Redesigning a Minibinder Against DNA Polymerase III Subunit Chi

The target is DNA polymerase III subunit chi from Pelistega, possibly one domain of it: MVRIDVAFGAEHRIRQASQAAYRRFLKGGQMLVYCSDEARLTAFSKALWAVDKTAFVPHPRWDASMVQLIQSGRLPLVHIFLCTQLDENILTAWSDKTLPWLLNLDVQCPPAYERFERVLEIVSNHPTDRDLARERMLTYKNAGHQLVYYDLSKPLKQR

The first reference is an 84-residue, four-helix minibinder: MTRQEKFLEEMKPFLKPEQLKKLEKLFKTYENNGNLSEKEKKEFIFLLKVAFQNILEDIKDDVSKEEYQKVKEEFEKYLEKIKS

Predicted complex (target, then binder):
């Protein structure tokens, strides 16, 4: 059973995602940001660097060389990791710890998303994005996962 | 925790107390005014470089060469953001 948080009504999917990653970072949480498309990850990284003028939010691309860093806990500043694949190397990097929250930037459901306790989905107001997101949400629902919807057009007090 | 508080807390072991106080003041100035004077920007960059070098030295023997380089690159990206 996975909890899928669905934030809908975003003006810009990637910009909204960078704000969500920033909020997770400020709370001390870890996040994997997934997209099979390198260009979307590059756009996300650009948005995250620009999220706030003085914010320092390290977000390196993940690869297998980073397992020691993750397991050691030596670098508490590094909470956000970007990846184009969700293979066994990254899925086992946290050993006996819970995996980070998974932020999906792809148009399809992330591979192996079932391994995560928490998946974040951002849906913009663009019609194509809404149509693709509807298919992802149906996939999650038909698999028996918990969907929790957040309307971004409403006040932020309850987030 | 605010974004300033989180960043300053992470830097605390890597700066002297007087350096940390100066960094905090420069953060407030930058956020309030949207910019720093040339003198203030040079001091801000200097203090960030001191902290980043101390972090890199602290981890140097405990991480792989590749991990060290990735962290260093993130520090360099931030410094470039501040310079711009």
């Amino acid at each position: 059973m996975v909890r899928i948080d669905v934030a809908f009504g975003a003006e810009h999917r990637i910009r909204q995602a960078s704000q969500a990653a920033y909020r997770r970072f400020l709370k001390g949480g870890q996040m994997l940001v997934y997209c099979s498309d390198e260009a979307r990850l590059t756009a996300f990284s650009k948005a995250l660097w620009a999220v706030d003028k003085t914010a320092f939010v390290p977000h390196p691309r993940w690869d297998a060389s980073m397992v020691q860093l993750i397991q050691s806990g030596r670098l508490p500043l590094v909470h956000i990791f970007l990846c184009t694949q969700l293979d066994e190397n990254i899925l086992t990097a946290w050993s006996d710890k819970t995996l980070p929250w998974l932020l999906n930037l792809d148009v399809q459901c992330p591979p192996a998303y079932e391994r995560f306790e928490r998946v974040l989905e951002i849906v913009s107001n663009h019609p194509t994005d809404r149509d693709l997101a509807r298919e992802r949400m149906l996939t999650y629902k038909n698999a028996g996962h918990q969907l929790v919807y957040y309307d971004l057009s409403k006040p932020l007090k309850q987030r | 925790m605010t974004r300033q508080e989180k960043f300053l807390e992470e830097m605390k072991p890597f700066l002297k107390p007087e350096q940390l106080k100066k960094l905090e003041k420069l953060f407030k100035t930058y956020e309030n005014n949207g910019n720093l004077s040339e003198k203030e920007k040079k001091e801000f960059i200097f203090l960030l470089k001191v902290a980043f070098q101390n972090i890199l030295e602290d981890i140097k023997d405990d991480v792989s060469k590749e991990e060290y380089q990735k962290v260093k690159e993130e520090f360099e990206k931030y410094l470039e953001k501040i310079k711009s």

Every structure here is a computed model, and every outcome is a predicted change in binding, not a measured one.

1. The first variant carries D62E, at the end of helix 3, and Y78F, on helix 4. It comes out far behind in the prediction, so the reference stays. In the reference, Asp62 forms a salt bridge with target Arg74, while Tyr78 packs on Trp49, Thr54, Ala55 and Phe56 and its side chain hydrogen-bonds to the backbone of Thr54. Phenylalanine has no hydroxyl to keep that bond, which may contribute, but the two mutations are not separated. The variant's pose is too uncertain to read new contacts.

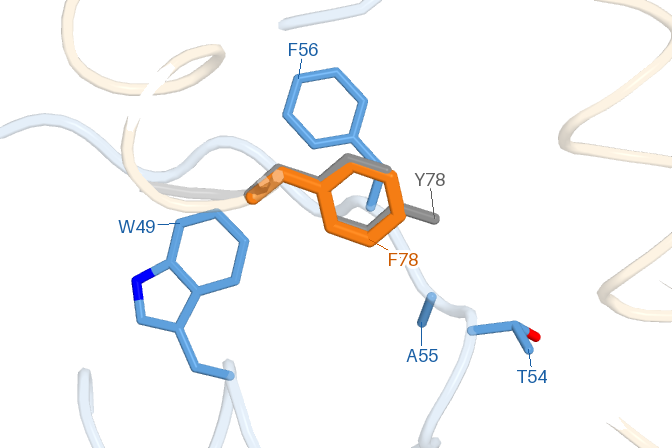
Y78F beside target residues Trp49, Thr54, Ala55 and Phe56, with the old side chain gray, the new one orange and the target's residues blue. Each close-up shows one of several predicted models, with close polar atoms joined by dashes; the description keeps to bonds found in a majority of the models.

2. Next is a single mutation on helix 4, E74S. It is predicted to destabilize the complex by a large margin, and Glu74 is kept. That glutamate packs on target Pro58 and Pro60, and its side chain hydrogen-bonds to the backbone of His59. Serine is shorter and uncharged, so it probably cannot replace those contacts. The model settles on no reliable pose to show what it does instead.

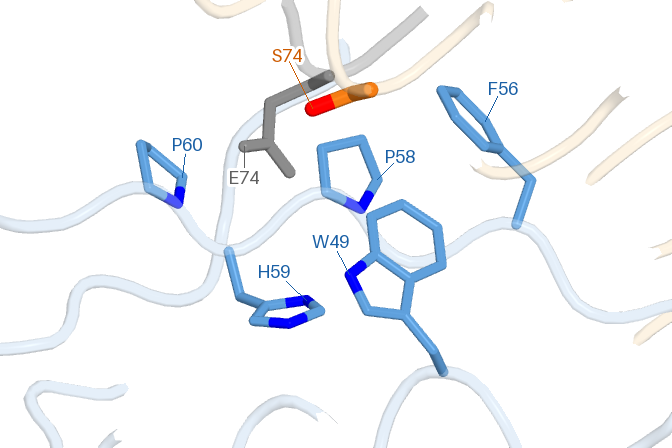
E74S near target residues Trp49, Phe56, Pro58, His59 and Pro60.

3. This variant pairs V63I, in the loop between helices 3 and 4, with Y78H. It falls far behind the reference in the prediction and is dropped. Val63 only grazes target Gln68 and Leu69, whereas Tyr78 has the broad contacts described above. Histidine is smaller and more polar than tyrosine, a plausible handicap against Trp49 and Phe56. Still, the mutations arrive together, and the new pose is unreliable.

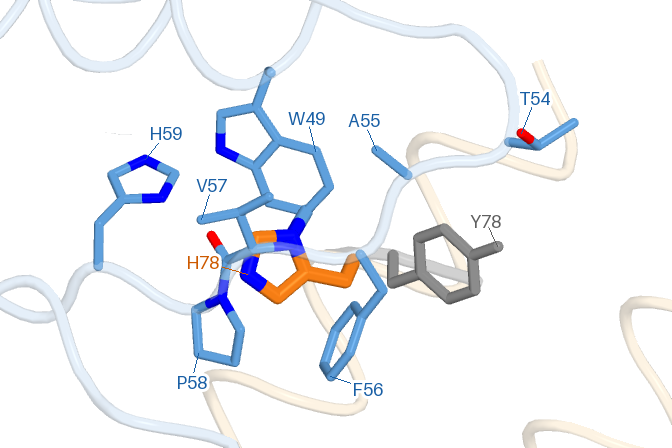
Y78H near target residues including Trp49, Thr54, Phe56 and His59.

4. Now Y78V and K81S, both on helix 4. The pair is predicted to destabilize the complex strongly; the reference holds. Lys81 packs on target Trp49 and Lys53, and its side chain hydrogen-bonds to the backbone of Trp49, Asp52 and Ala55. Both replacements are much smaller, so lost reach and surface are a likely reason, though the damage cannot be divided between them. No trustworthy contacts replace the old ones.

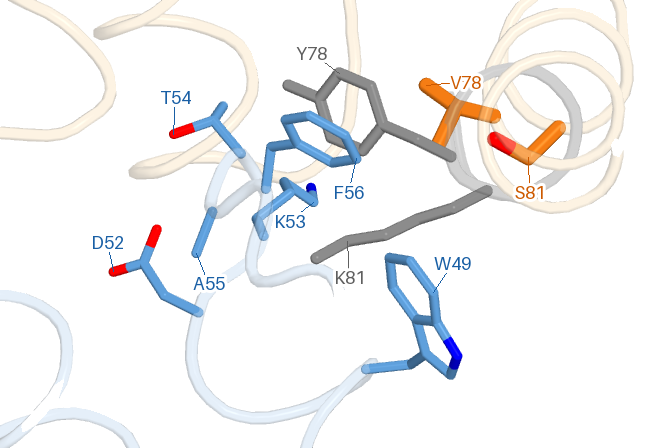
Y78V and K81S laid onto the earlier design's pose, near target residues including Trp49, Asp52, Thr54 and Phe56.

5. Here E10Q, on helix 1, joins V63I. The prediction puts this variant level with the reference, which is retained. Glu10 packs on target Pro76 and Leu77; Gln10 keeps only Leu77. Ile63 still makes just a light touch, now on Gln68. Elsewhere, Phe75 gains packing on Leu77, while Lys70 loses a hydrogen bond to the backbone of Arg61. Glutamine is close to glutamate in size, which may be why the swap is tolerated. V63I also looks less suspect in variant 3.

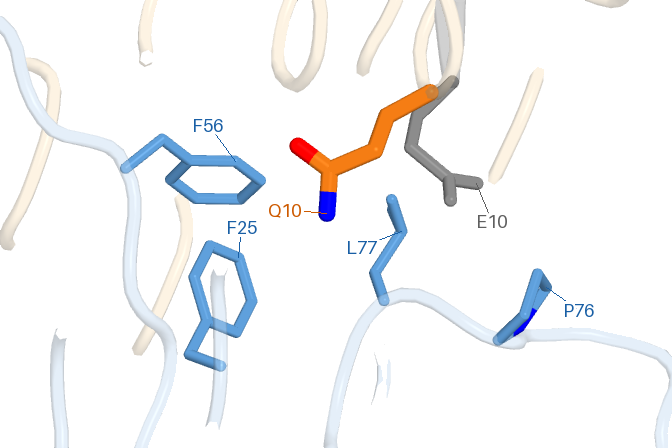
E10Q near target residues Phe25, Phe56, Pro76 and Leu77.

6. The mutations are S64N, in the loop before helix 4, and E74T. The variant comes out far behind in the prediction, leaving the reference unchanged. Ser64 has only slight contact with target Ser65 and Gln68, while Glu74 holds the proline patch and the His59 backbone. Threonine, like serine in variant 2, lacks the acid group, a likely weakness, but S64N may also matter. The pose is again unclear.

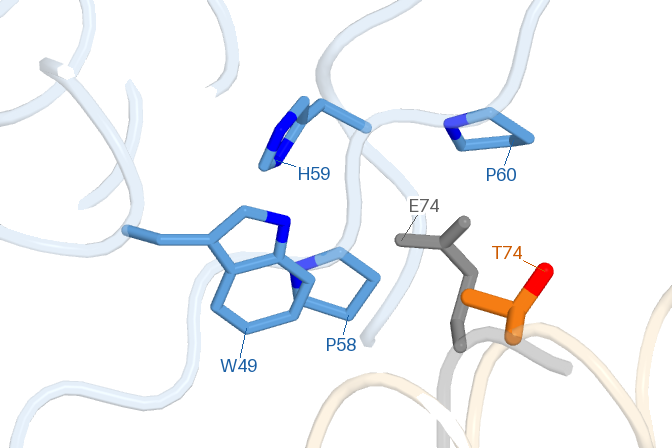
E74T laid onto the earlier design's pose, near target residues Trp49, Pro58, His59 and Pro60.

7. K77W, on helix 4, stands alone. It is predicted to destabilize the complex by a wide margin, so Lys77 stays. The lysine packs on target Trp49. A tryptophan might look like a natural partner for another tryptophan, yet no dependable pose emerges. Its bulk may simply not fit here; the contacts cannot confirm that.

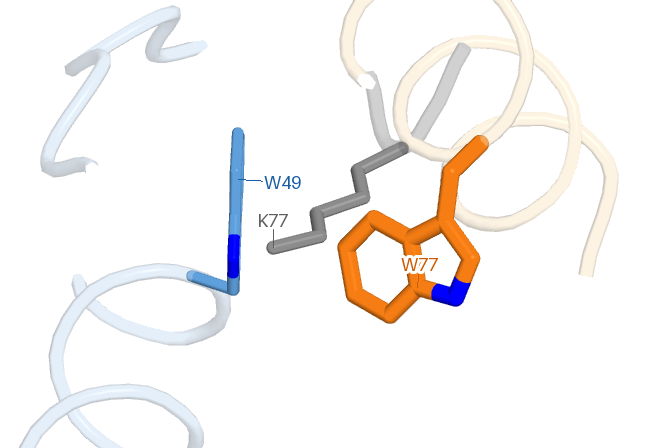
K77W laid onto the earlier design's pose, beside target residue Trp49.

8. This variant combines Q4K, on helix 1, with Y30F, on helix 2. It comes out far ahead in the prediction and becomes the new reference, carrying both mutations. Gln4 makes no steady target contact; Lys4 forms a salt bridge with Asp52, hydrogen-bonds to Thr54 and packs on Ala55. Phe30 keeps Tyr30's packing on Lys53 and Thr54. Arg3 shifts from Asp52 to Leu26, Lys6 loses Phe25 and Leu26, and Glu31 gains Thr54. A positive charge facing Asp52 is a reasonable explanation, but Y30F could share the credit.

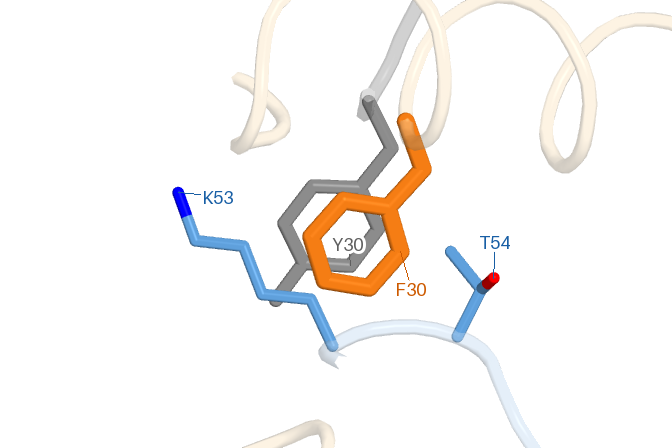
Y30F near target residues Lys53 and Thr54.

9. On the new reference, K4R and E10R both change helix 1. The variant is predicted to destabilize the complex badly and goes no further. Lys4 has its Asp52 salt bridge; Glu10 packs on Pro76 and Leu77. K4R preserves charge, whereas E10R reverses it, making the latter the more suspicious change. That remains a guess, since the mutations come together and the pose is not dependable.

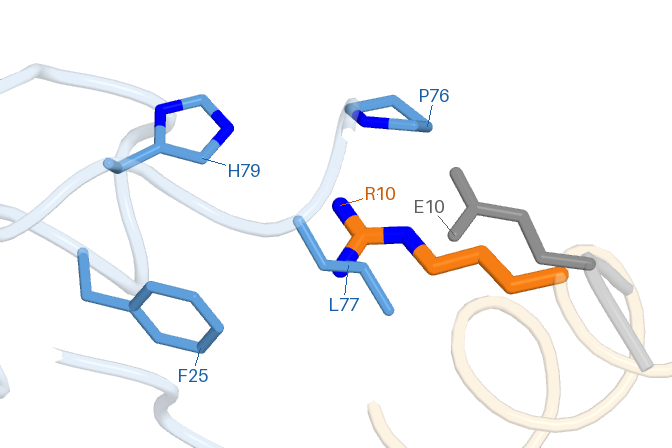
E10R laid onto the earlier design's pose, near target residues Phe25, Pro76, Leu77 and His79.

10. K4E and K81D each replace a lysine with an acid. In the prediction this lands far behind, and both lysines remain. Lys4 pairs with Asp52, and Lys81 hydrogen-bonds to the backbone of Trp49, Asp52 and Ala55. Putting negative charge near Asp52 invites repulsion, a likely reason for the loss. Neither mutation is isolated, and no firm new contacts appear.

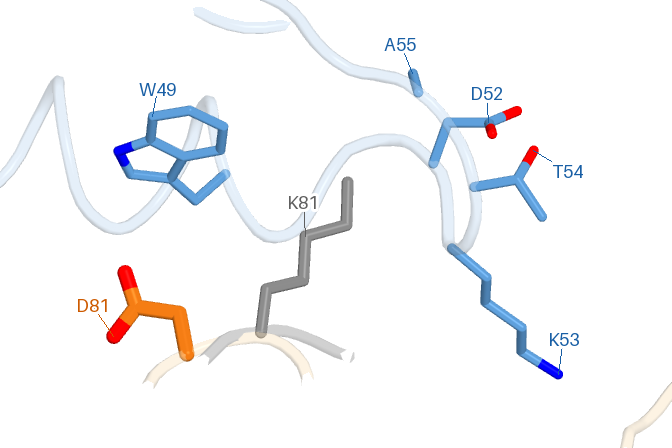
K81D laid onto the earlier design's pose, near target residues Trp49, Asp52, Lys53, Thr54 and Ala55.

11. The pair is E31L, on helix 2, and Y78R, on helix 4. It is predicted to be far less stable than the reference, which survives. Glu31 hydrogen-bonds to and packs on Thr54; Tyr78 packs across Trp49 and Phe56. Arginine gives up the aromatic ring and adds charge, which may suit that surface poorly. The share owed to E31L is unknown, and the pose is unresolved.

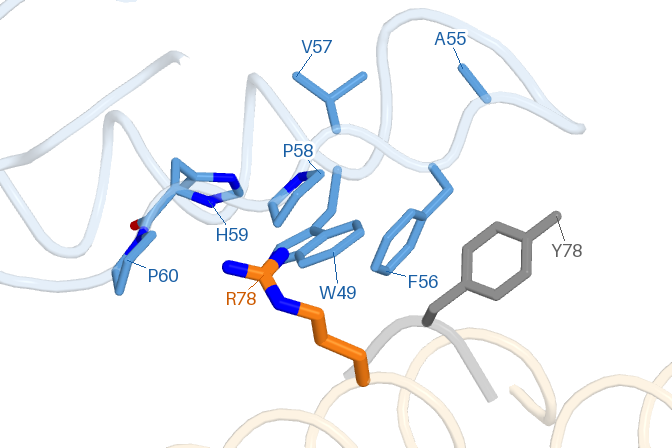
Y78R laid onto the earlier design's pose, near target residues including Trp49, Phe56, Pro58 and His59.

12. E67L is a single mutation near the start of helix 4. It comes out ahead in the prediction, by a plain margin, and joins the reference. Glu67 packs on Ser65 and Leu69; Leu67 packs on Asp63 and Met66 instead. Leucine's greasy side chain probably suits Met66. Lys6 and Glu10 also gain hydrogen bonds to the backbones of Gly28 and Leu77, while Phe27 and Glu31 lose contacts with Thr54.

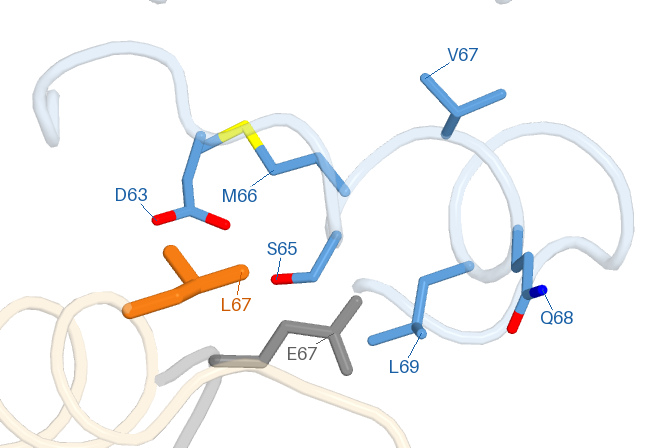
E67L near target residues including Asp63, Ser65, Met66 and Leu69.

13. K70Q and E74D come together on helix 4. The variant is predicted to stabilize the complex, a clear gain, and both mutations are carried forward. Lys70 packs on Arg61; Gln70 packs on Pro60 and Arg61, and its side chain hydrogen-bonds to Arg61's backbone. Asp74 retains the Pro58 packing and the bond to His59's backbone, and adds Trp49. Removing a positive charge beside Arg61 while keeping an acid at 74 is a sensible reading, though neither mutation is tested alone.

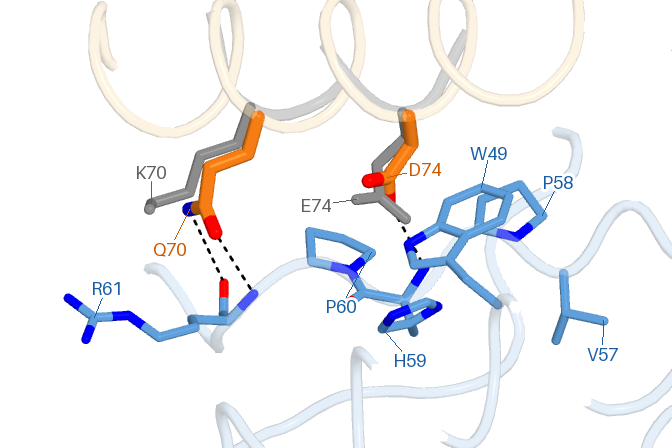
E74D and K70Q near target residues including Trp49, Pro58, His59, Pro60 and Arg61.

14. E66K swaps charge at the start of helix 4. It makes essentially no difference in the prediction, and the reference keeps Glu66. The glutamate sits close to Asp63, like charge near like. Lys66 removes that clash of charge but only brushes Asp63, perhaps too weakly to pay off.

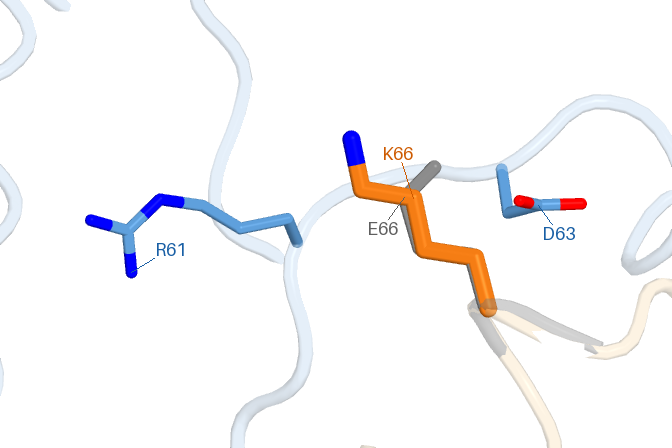
E66K near target residues Arg61 and Asp63.

15. F30Y restores the original tyrosine on helix 2, and S64K changes the loop before helix 4. Together they fall far behind in the prediction and are rejected. Tyr30 packs on Thr54 just as Phe30 does. Ser64, however, hydrogen-bonds to Asp63 and, through its backbone, to Ser65; Lys64 has no steady target contact. Losing those bonds may explain the drop, even though Tyr78 regains its bond to Thr54's backbone. The mutations are not separated.

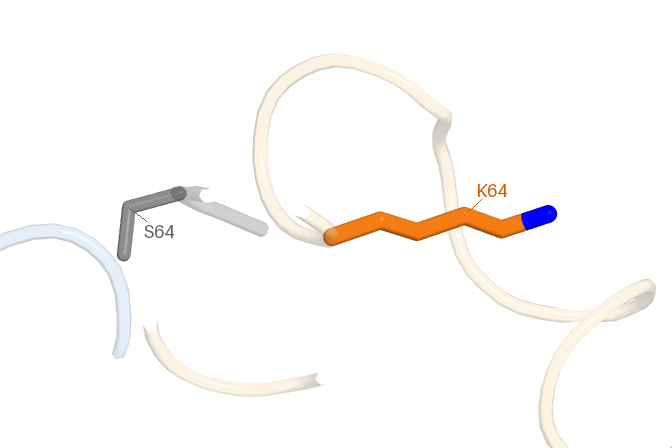
S64K with the old binder laid onto the new pose; no target residue is close enough to be drawn.

16. K6R changes helix 1 alone. The prediction calls it even with the reference, so Lys6 remains. Lysine packs on Gly28 and hydrogen-bonds to its backbone. Arg6 keeps this, reaches the backbones of Phe25 and Gly29, and contacts His79. The charge is unchanged, which may explain the tolerance; why the extra contacts bring no predicted gain is unclear.

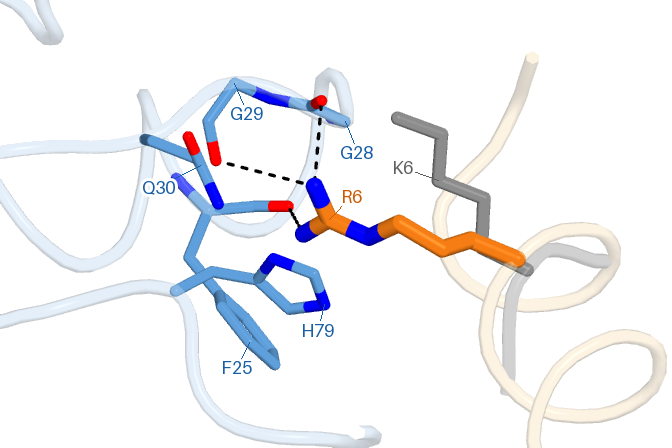
K6R near target residues Phe25, Gly28, Gly29, Gln30 and His79.

The best design overall is the reference set by variant 13, with Q4K, Y30F, E67L, K70Q and E74D. It is predicted to bind far better than the starting design: MTRKEKFLEEMKPFLKPEQLKKLEKLFKTFENNGNLSEKEKKEFIFLLKVAFQNILEDIKDDVSKELYQQVKEDFEKYLEKIKS

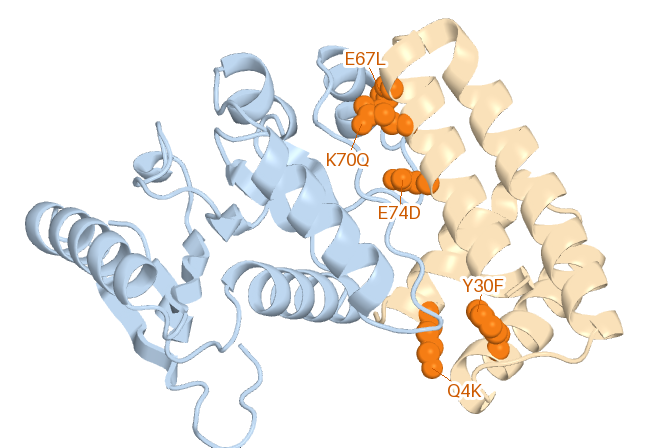
The whole final complex, target pale blue and binder pale orange, with side chains that differ from the start as orange spheres.

What does this target want from a binder? The predictions favor a helix 4 that carries much of the interface. Position 74 wants an acid that reaches the His59 backbone: serine alone fails, threonine fails in a pair, and aspartate succeeds in one. Position 67 favors a greasy leucine near Met66, and position 70 appears to suit a neutral glutamine beside Arg61. Keep Tyr78 against Phe56, since every replacement tried falls far behind, though always with a partner mutation. Keep Lys81 for the backbone around Trp49 and Asp52, with the same caution, and avoid tryptophan at 77.

On helix 1, position 6 accepts lysine or arginine near Gly28. Position 10 tolerates glutamine, while arginine there is suspect. Lys4 arrives with a large predicted gain, but its salt bridge to Asp52 is absent from the final model's interface, so its role stays open. In the loop, Ser64 is best left alone. Phe7, Phe52 and Phe75 pack on Phe56 and Leu77 in the final model; no variant tests them, but keeping them greasy is the cautious choice.